Client: The target is a SnoaL-like domain-containing protein from Streptosporangiaceae.

Target sequence: MDANSQGAAELLEALMRTAARFSEMGRSVSRDFFPHVRVEPVSDLAGPAVRLGAALALPGHDLVFETAVAVADGTFSVRGDLVLDGEEQILVLPSVETADPVACAAMLDRYVDELTTPARWHVQRLIESCEADY

Starting minibinder: MDVKKQLKKMGLKDPLNKEAAEKIVNSKELQKLYDFLVFMLLEQGVEEEEAEKTAAEAIILYLVEEIQRERMQ

Here is the predicted structure of the unmutated complex.
Amino acid sequence: MDANSQGAAELLEALMRTAARFSEMGRSVSRDFFPHVRVEPVSDLAGPAVRLGAALALPGHDLVFETAVAVADGTFSVRGDLVLDGEEQILVLPSVETADPVACAAMLDRYVDELTTPARWHVQRLIESCEADY
Amino acid sequence: MDVKKQLKKMGLKDPLNKEAAEKIVNSKELQKLYDFLVFMLLEQGVEEEEAEKTAAEAIILYLVEEIQRERMQ
């Protein structure tokens, strides 16, 4: 009971923190590159997996930052990627597994760090690429 | 069982817990998170009634802490 309560609390906090961090990333990028970036949250909580992230609409491009946590047979898996234009995975964070929800929360936090840290740089490059065409 | 029925079953009386429960009822995302947490606990072998209680309590506790943090500003 206490171990199950701790695991649920830690994973919940990590999921809420993940959503908040992608939201903050989106607001920061939207502000820094105003008015070229529109942001929509990625939030798919249906089924045995949770997908959280942010979708950024740029001039001529889309960037989707995504983490996913799934549970099967008592095992958690965490993955993440950054996809350009619905096709090119420009950053892939491989699926990692654990039976421990506390470890799962830590893996998720790490992957969110890895996705959000370079976000401004990716956006800047794509916007500069579009401006160079003119 | 959906979270609305679970919250009603718990008979929450503390004003902060009631406020948290109201936030859950008004948020599709929180309701889906509840469903995910219940599923997770079931996959870890937790009995259904306990999984539902544990998931709801985790979200309530999280929200109560958020409400209290917000009021300290």
């Amino acid at each position: 009971m206490d171990a199950n309560s701790q695991g649920a609390a830690e994973l919940l906090e990590a999921l809420m923190r993940t959503a908040a961090r992608f939201s903050e990333m989106g607001r920061s990028v939207s502000r820094d590159f105003f008015p070229h970036v529109r942001v929509e949250p990625v939030s798919d909580l249906a089924g045995p997996a949770v997908r959280l992230g942010a979708a950024l609409a740029l001039p001529g491009h889309d960037l989707v930052f995504e983490t996913a946590v799934a549970v099967a047979d008592g095992t958690f898996s965490v993955r993440g990627d950054l996809v350009l234009d619905g096709e090119e995975q420009i950053l892939v964070l491989p699926s990692v597994e654990t039976a421990d929800p506390v470890a799962c929360a830590a893996m998720l936090d790490r992957y969110v760090d890895e996705l959000t840290t370079p976000a401004r740089w990716h956006v800047q490059r794509l916007i500069e690429s579009c401006e160079a065409d003119y | 069982m959906d979270v609305k029925k679970q919250l009603k079953k718990m008979g929450l009386k503390d004003p902060l817990n009631k406020e948290a429960a109201e936030k859950i009822v008004n948020s599709k995302e929180l309701q889906k998170l509840y469903d995910f947490l219940v599923f997770m606990l079931l996959e870890q072998g937790v009995e259904e009634e306990e999984a539902e209680k544990t998931a709801a309590e985790a979200i309530i506790l999280y929200l109560v802490e958020e409400i209290q943090r917000e009021r300290m500003q």

Consultant: Every structure and binding outcome here is predicted, not measured.

Client: Would substituting L to A at position 33, F to L at 39 and A to G at 58 in the binder disrupt binding?

Consultant: Yes, predicted binding falls sharply. On binder helix 3, L33 packs against target L12, and F39 against target P48 and V71; on helix 4, A58 meets target A8. The smaller replacements largely lose these contacts. The start remains the template, our best design so far.

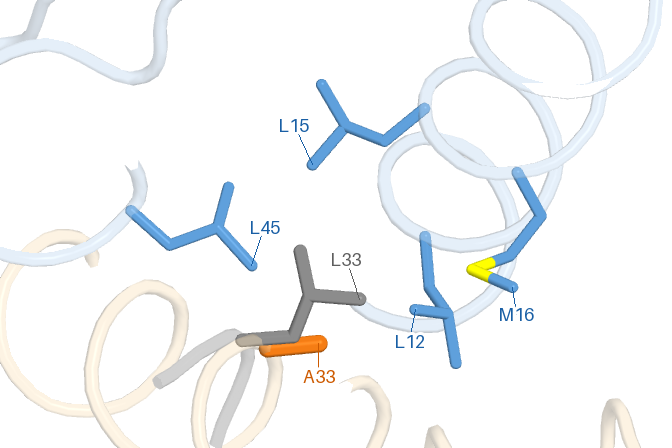
L to A at position 33 (old side chain gray, new orange), with target L12, L15, M16 and L45 (blue). Only one of the repeated predictions is pictured each time, with dashes for its possible hydrogen bonds; the text goes by what most predictions agree on, which may be fewer bonds.

Client: Is E to L at position 29, with L to M at 30 and M to Y at 40, better, worse or the same?

Consultant: Better, as predicted, and it becomes the template. On helix 3, M30 gains target M16, while Y40 keeps target A8, L11 and F76 and trades V71 for G7. Position 29 still only grazes the target. No substitution can be credited alone.

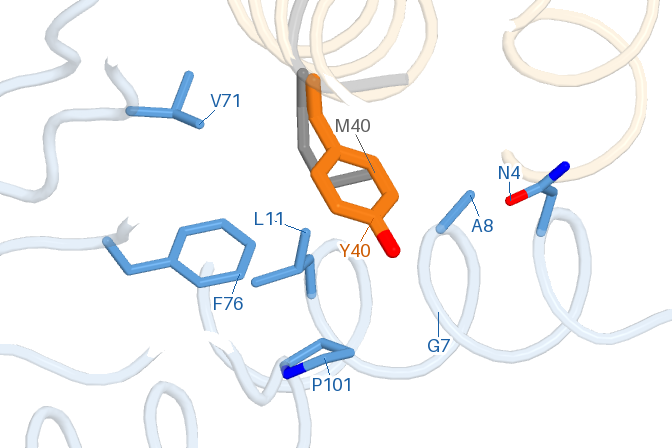
M to Y at position 40, with target G7, A8, L11 and F76.

Client: How does binding shift with F to K at position 36 and L to V at 37?

Consultant: Far downward in the prediction. Binder F36 fills a hydrophobic patch including target L15, V50 and V69, where charged lysine finds no lasting contact. The binder repositions, moving residue 37 from target A8 and L12 to M16.

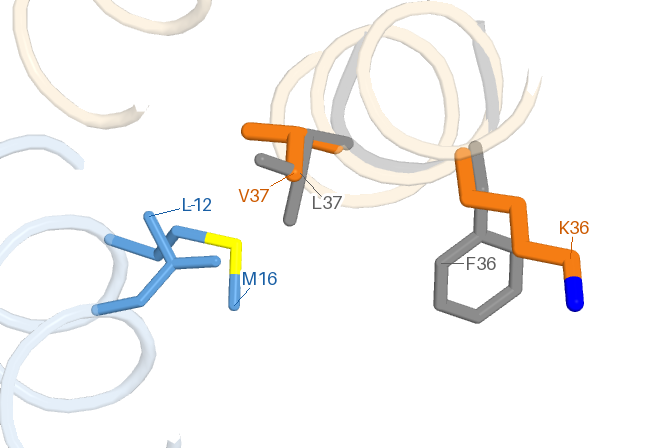
F to K at position 36 and L to V at 37, with target L12 and M16, the old binder overlaid on the new pose.

Client: Do F to W at position 36 and Y to F at 40 leave affinity intact?

Consultant: No, predicted affinity drops steeply. W36 hydrogen-bonds to target P48's backbone and F40 adds target P101, but binder L33 loses target L12 and M16. Bulkier tryptophan may displace the helix, or tyrosine's hydroxyl may matter.

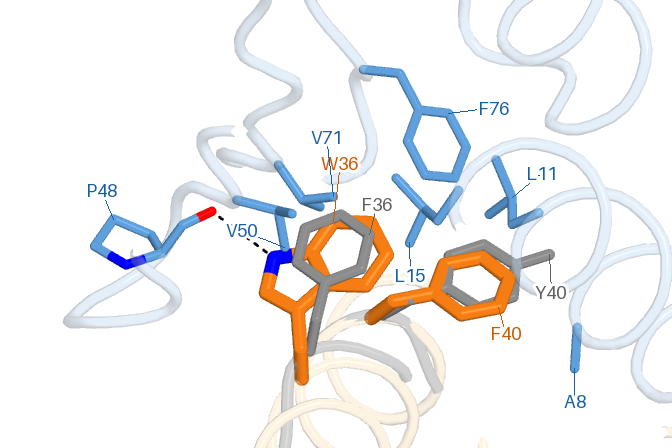
F to W at position 36 and Y to F at 40, with target L11, L15, P48 and F76.

Client: My colleague expects weaker binding from K to S at position 32, Y to I at 40 and A to Y at 58. Is that so?

Consultant: Yes, predicted binding is far weaker. The template's K32 lies along target strand residues S43 to L45, and its Y40 against the target's first helix. The variant cannot be placed reliably, so its contacts are unknown.

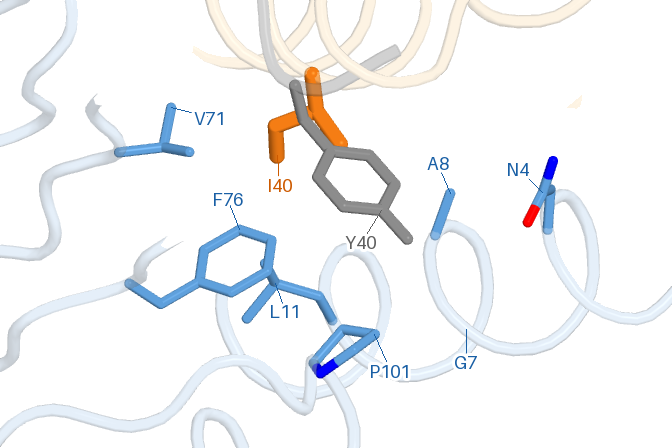
Y to I at position 40, with target G7, A8, L11 and F76.

Client: Would M to W at position 30, K to Y at 32 and I to K at 59 disrupt binding?

Consultant: Yes, severely, in the prediction. W30 keeps target M16, but Y32 loses the hydrogen bond to target S43's backbone. On helix 4, K59 puts a charge beside hydrophobic target L12, possibly at a cost.

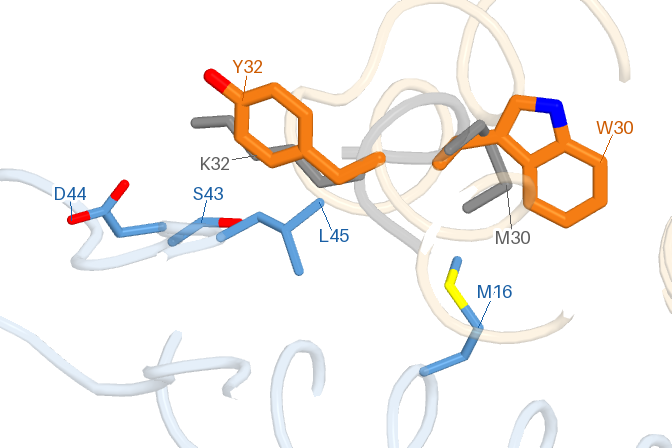
K to Y at position 32 and M to W at 30, with target M16, S43, D44 and L45.

Client: Is L to F at position 37, with E to K at 43 and I to R at 59, better or worse than the template?

Consultant: Predicted to be far worse, with no dependable placement. Binder L37 and I59 originally meet target L12, while binder E43 hydrogen-bonds to the target backbone at D73 and G74. Removing the like-charge pairing with D73 does not rescue this combination.

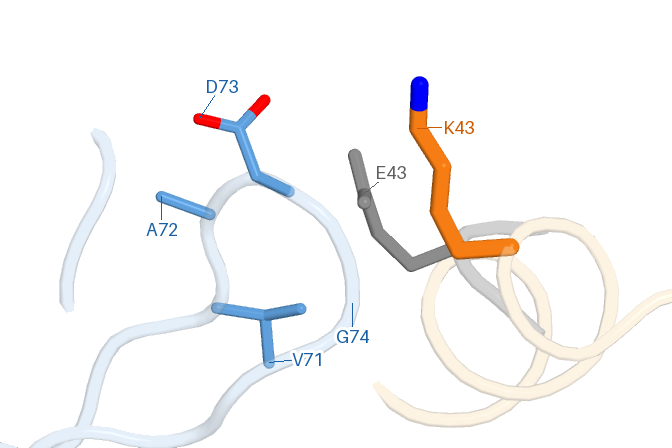
E to K at position 43, with target V71, A72, D73 and G74.

Client: Does binding shift with L to F at position 29 and A to I at 58?

Consultant: Predicted binding hardly shifts, so the template stays. Glancing contacts become real packing: F29 against target M16, A19, L45 and L52, and I58 against target S5, A8 and A9. The contacts do not explain the lack of gain.

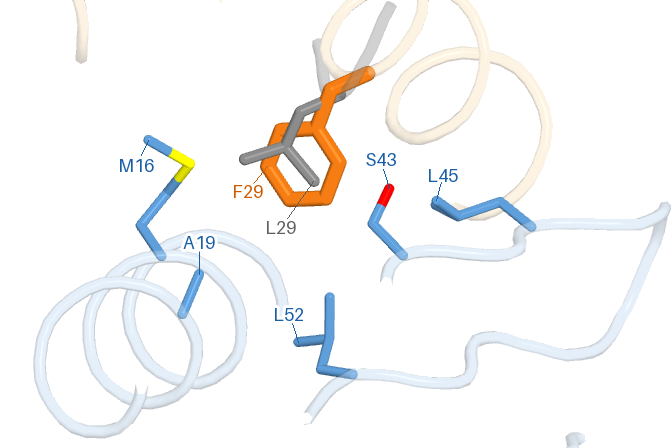
L to F at position 29, with target M16, A19, L45 and L52.

Client: Does affinity survive L to K at position 37 and F to V at 39?

Consultant: No, computed affinity plunges, and the pose is uncertain. Lysine probably suits target A8 and L12 less than leucine does, and valine may not reach the target's G47–P48 loop as phenylalanine does.

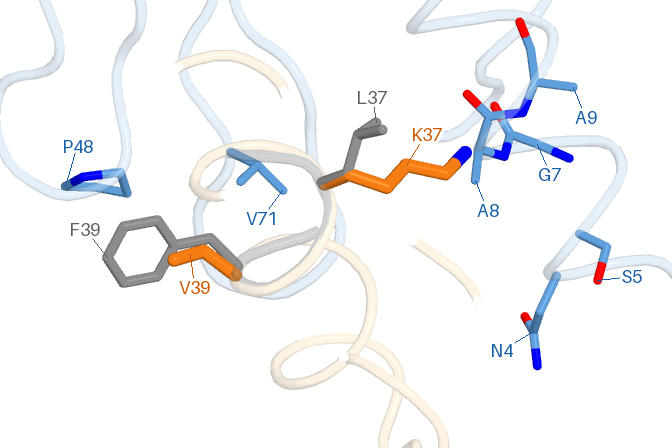
L to K at position 37 and F to V at 39, overlaid on the earlier pose, with target A8 and P48.

Client: Is it true that L to G at position 37 with T to I at 54 weakens binding?

Consultant: Yes, greatly, by prediction. G37 gives up leucine's packing against target A8 and L12, and glycine may also destabilize helix 3. On helix 4, residue 54 meets target S5 either way.

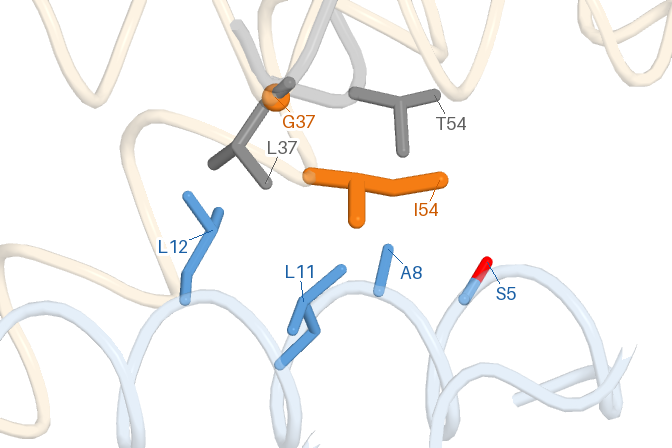
L to G at position 37 and T to I at 54, with target S5, A8 and L12.

Client: Would L to S at position 29 and Y to I at 40 disrupt binding?

Consultant: Yes, modelled binding is badly disrupted, with no trustworthy pose. Binder L29 only brushes the target, so losing Y40's broad ring against target L11 and F76 seems the likelier cause.

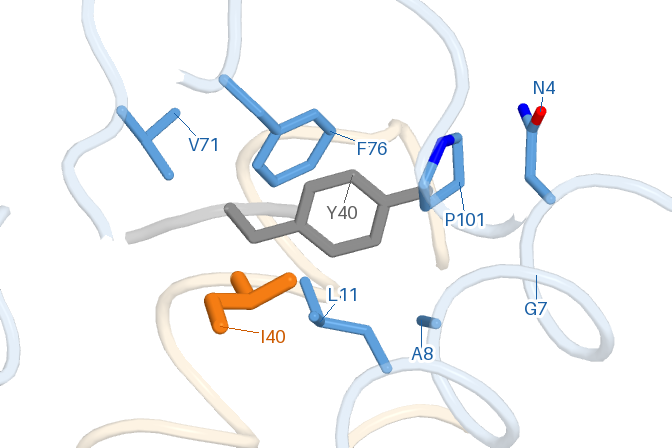
Y to I at position 40, with target A8, L11 and F76.

Client: Is the trial with F to D at position 36 and T to N at 54 better, worse or the same?

Consultant: Far worse in the prediction, and without a settled pose. Burying aspartate among target L15, V50 and V69 would probably cost more than altering binder T54's contact with target S5.

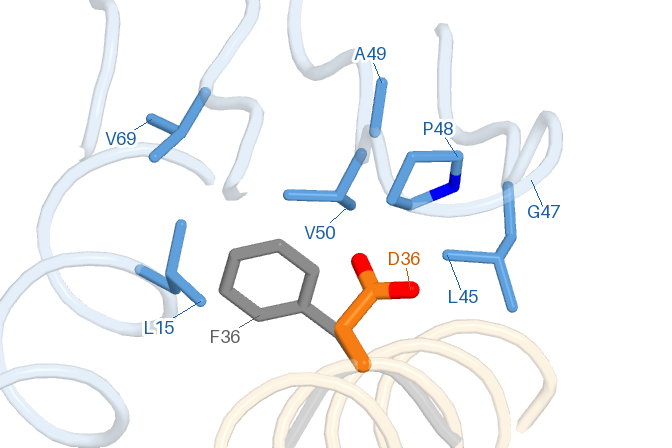
F to D at position 36, overlaid on the earlier pose, with target L15, V50 and V69.

Client: How does binding shift with F to M at position 36 and Y to M at 62?

Consultant: Predicted binding shifts steeply downward, and the new contacts are unclear. Binder F36 occupies the hydrophobic patch, and Y62, on helix 4, covers target L12, E13 and M16. Flexible methionine may not reproduce a ring's fit.

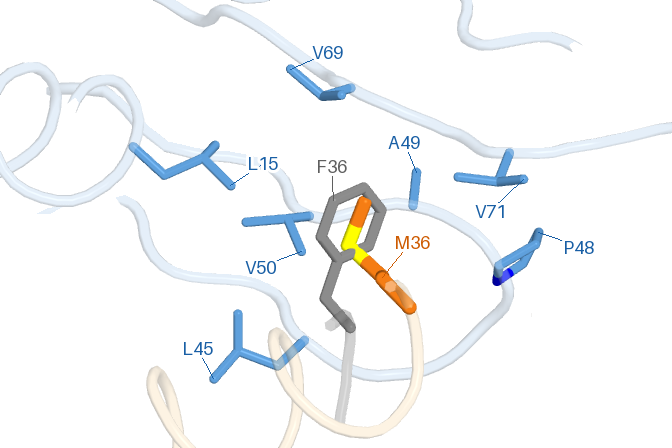
F to M at position 36, with target L15, L45, V50 and V69.

Client: Do Y to F at position 40 and L to T at 41 leave affinity intact?

Consultant: No, expected affinity drops greatly. F40 keeps tyrosine's packing and adds target P101, while T41 loses leucine's contact with target N4. Both trials with F40 fare badly, though neither isolates the missing hydroxyl.

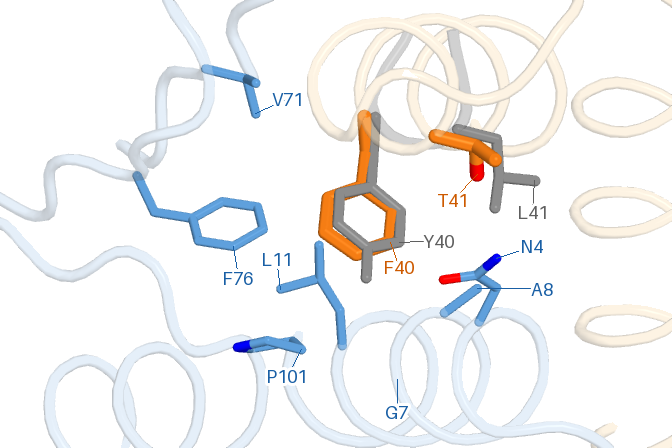
Y to F at position 40 and L to T at 41, with target N4, F76 and P101.

Client: My colleague suspects that F to R at position 36, Y to V at 40 and V to M at 46 weaken binding. Do they?

Consultant: Yes, predicted binding is much poorer, with no credible placement. Two rings on hydrophobic target surface give way to a charge and a short branch. The effect at binder loop position 46, previously against target N4, is unknown.

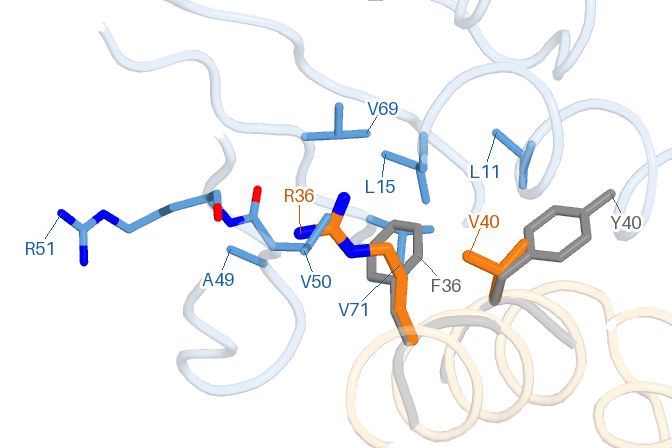
F to R at position 36 and Y to V at 40, overlaid on the earlier pose, with target L11, L15 and V50.

Client: Would F to V at position 36 and Y to V at 40 disrupt binding?

Consultant: Yes, predicted binding suffers heavily, and no reliable pose emerges. Valine is hydrophobic but probably too short to replace the rings against target L11, L15, V50 and F76.

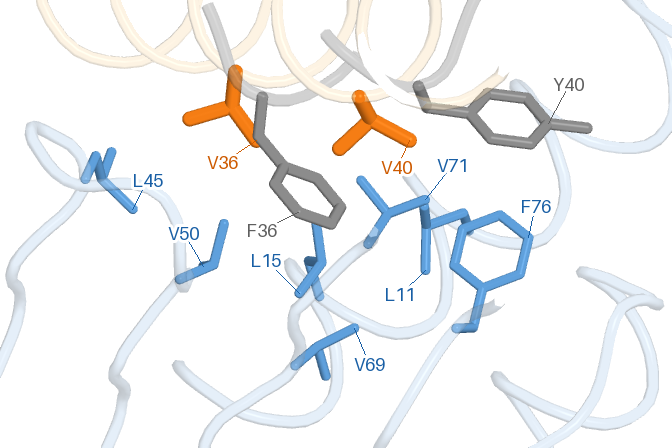
F to V at position 36 and Y to V at 40, with target L11, L15, V50 and F76.

Client: Is L to R at position 33, with F to I at 39 and V to W at 46, better or worse?

Consultant: Far worse, as modelled, and the binder sits differently. R33 loses leucine's packing against target L12, L15 and M16, plausibly because of its charge. I39 leaves the target's G47–P48 loop, and residue 46 moves from target N4 to A19 and S23.

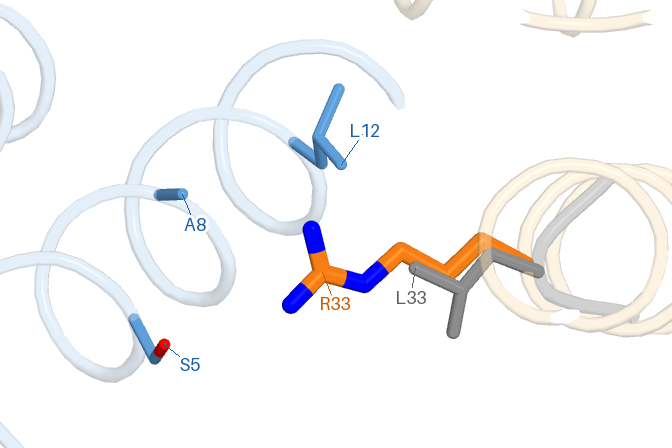
L to R at position 33, with target S5, A8 and L12, the old binder overlaid on the new pose.

Client: How does binding shift with L to I at position 33 and A to Q at 58?

Consultant: Predicted binding shifts upward, making this the template. I33 keeps only target L15, and Q58, like alanine, merely skims the target. Binder K32 gains target V50 and hydrogen bonds to the target backbone at G47 and A49, which may explain the improvement.

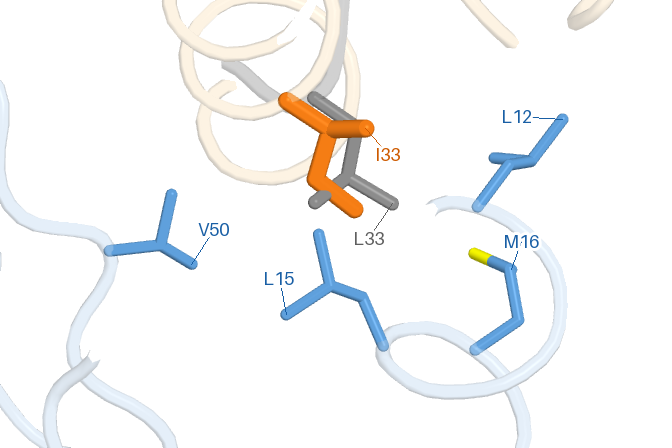
L to I at position 33, with target L12, L15, M16 and V50.

Client: Do K to I at position 32 and E to S at 43 leave affinity intact?

Consultant: Predicted affinity actually increases, and both substitutions are kept. I32 trades lysine's hydrogen bonds for packing along target S43, D44 and L45, retaining V50. S43 in the binder loses glutamate's hydrogen bonds, but also its likely repulsion from target D73. Either change could help.

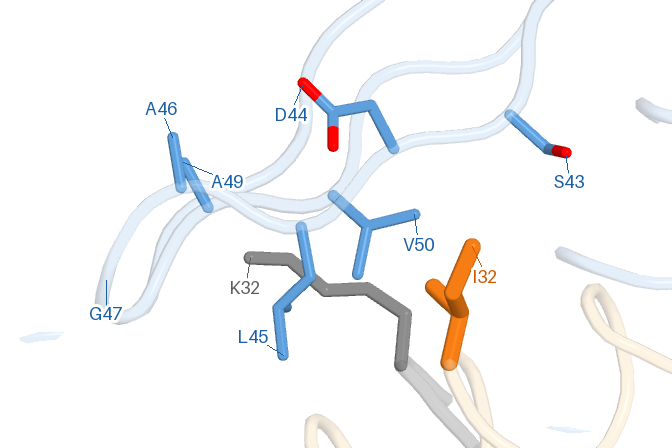
K to I at position 32, with target S43, D44, L45 and V50.

Client: Which design is best overall?

Consultant: This latest template, predicted to bind far better than the start, with a confidently modelled interface. It carries L29, M30, I32, I33, Y40, S43 and Q58.

Final sequence: MDVKKQLKKMGLKDPLNKEAAEKIVNSKLMQIIYDFLVFYLLSQGVEEEEAEKTAAEQIILYLVEEIQRERMQ

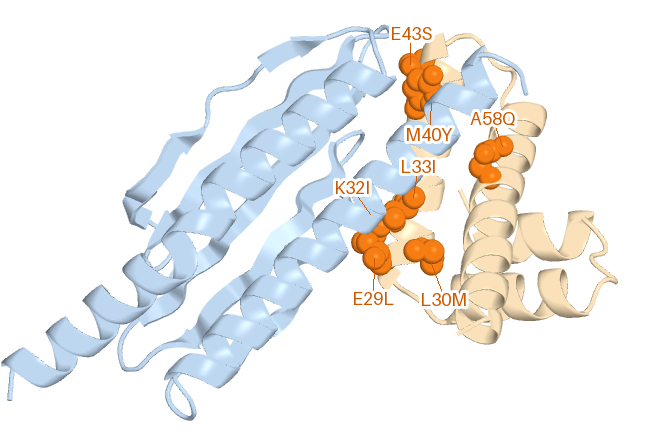
The final complex, target pale blue and binder pale orange, with side chains differing from the start as orange spheres.

Client: What does this target want from a binder?

Consultant: The predictions favor a hydrophobic face on binder helix 3: phenylalanine at 36 against target L15, V50 and V69, and tyrosine at 40 against target G7, A8, L11 and F76. Around these, they favor methionine at 30 and isoleucine at 33 by target M16, isoleucine at 32 along the target strands, leucine at 37 by target A8, and phenylalanine at 39 by target P48. Position 43 can be small and neutral, while I59 and Y62 on binder helix 4 cover target L12.

They disfavor charges at 33, 36, 37 or 59, much smaller side chains on that face, and replacing F36 or Y40, even with similar rings. Because every trial combines substitutions, each single-position preference remains an inference.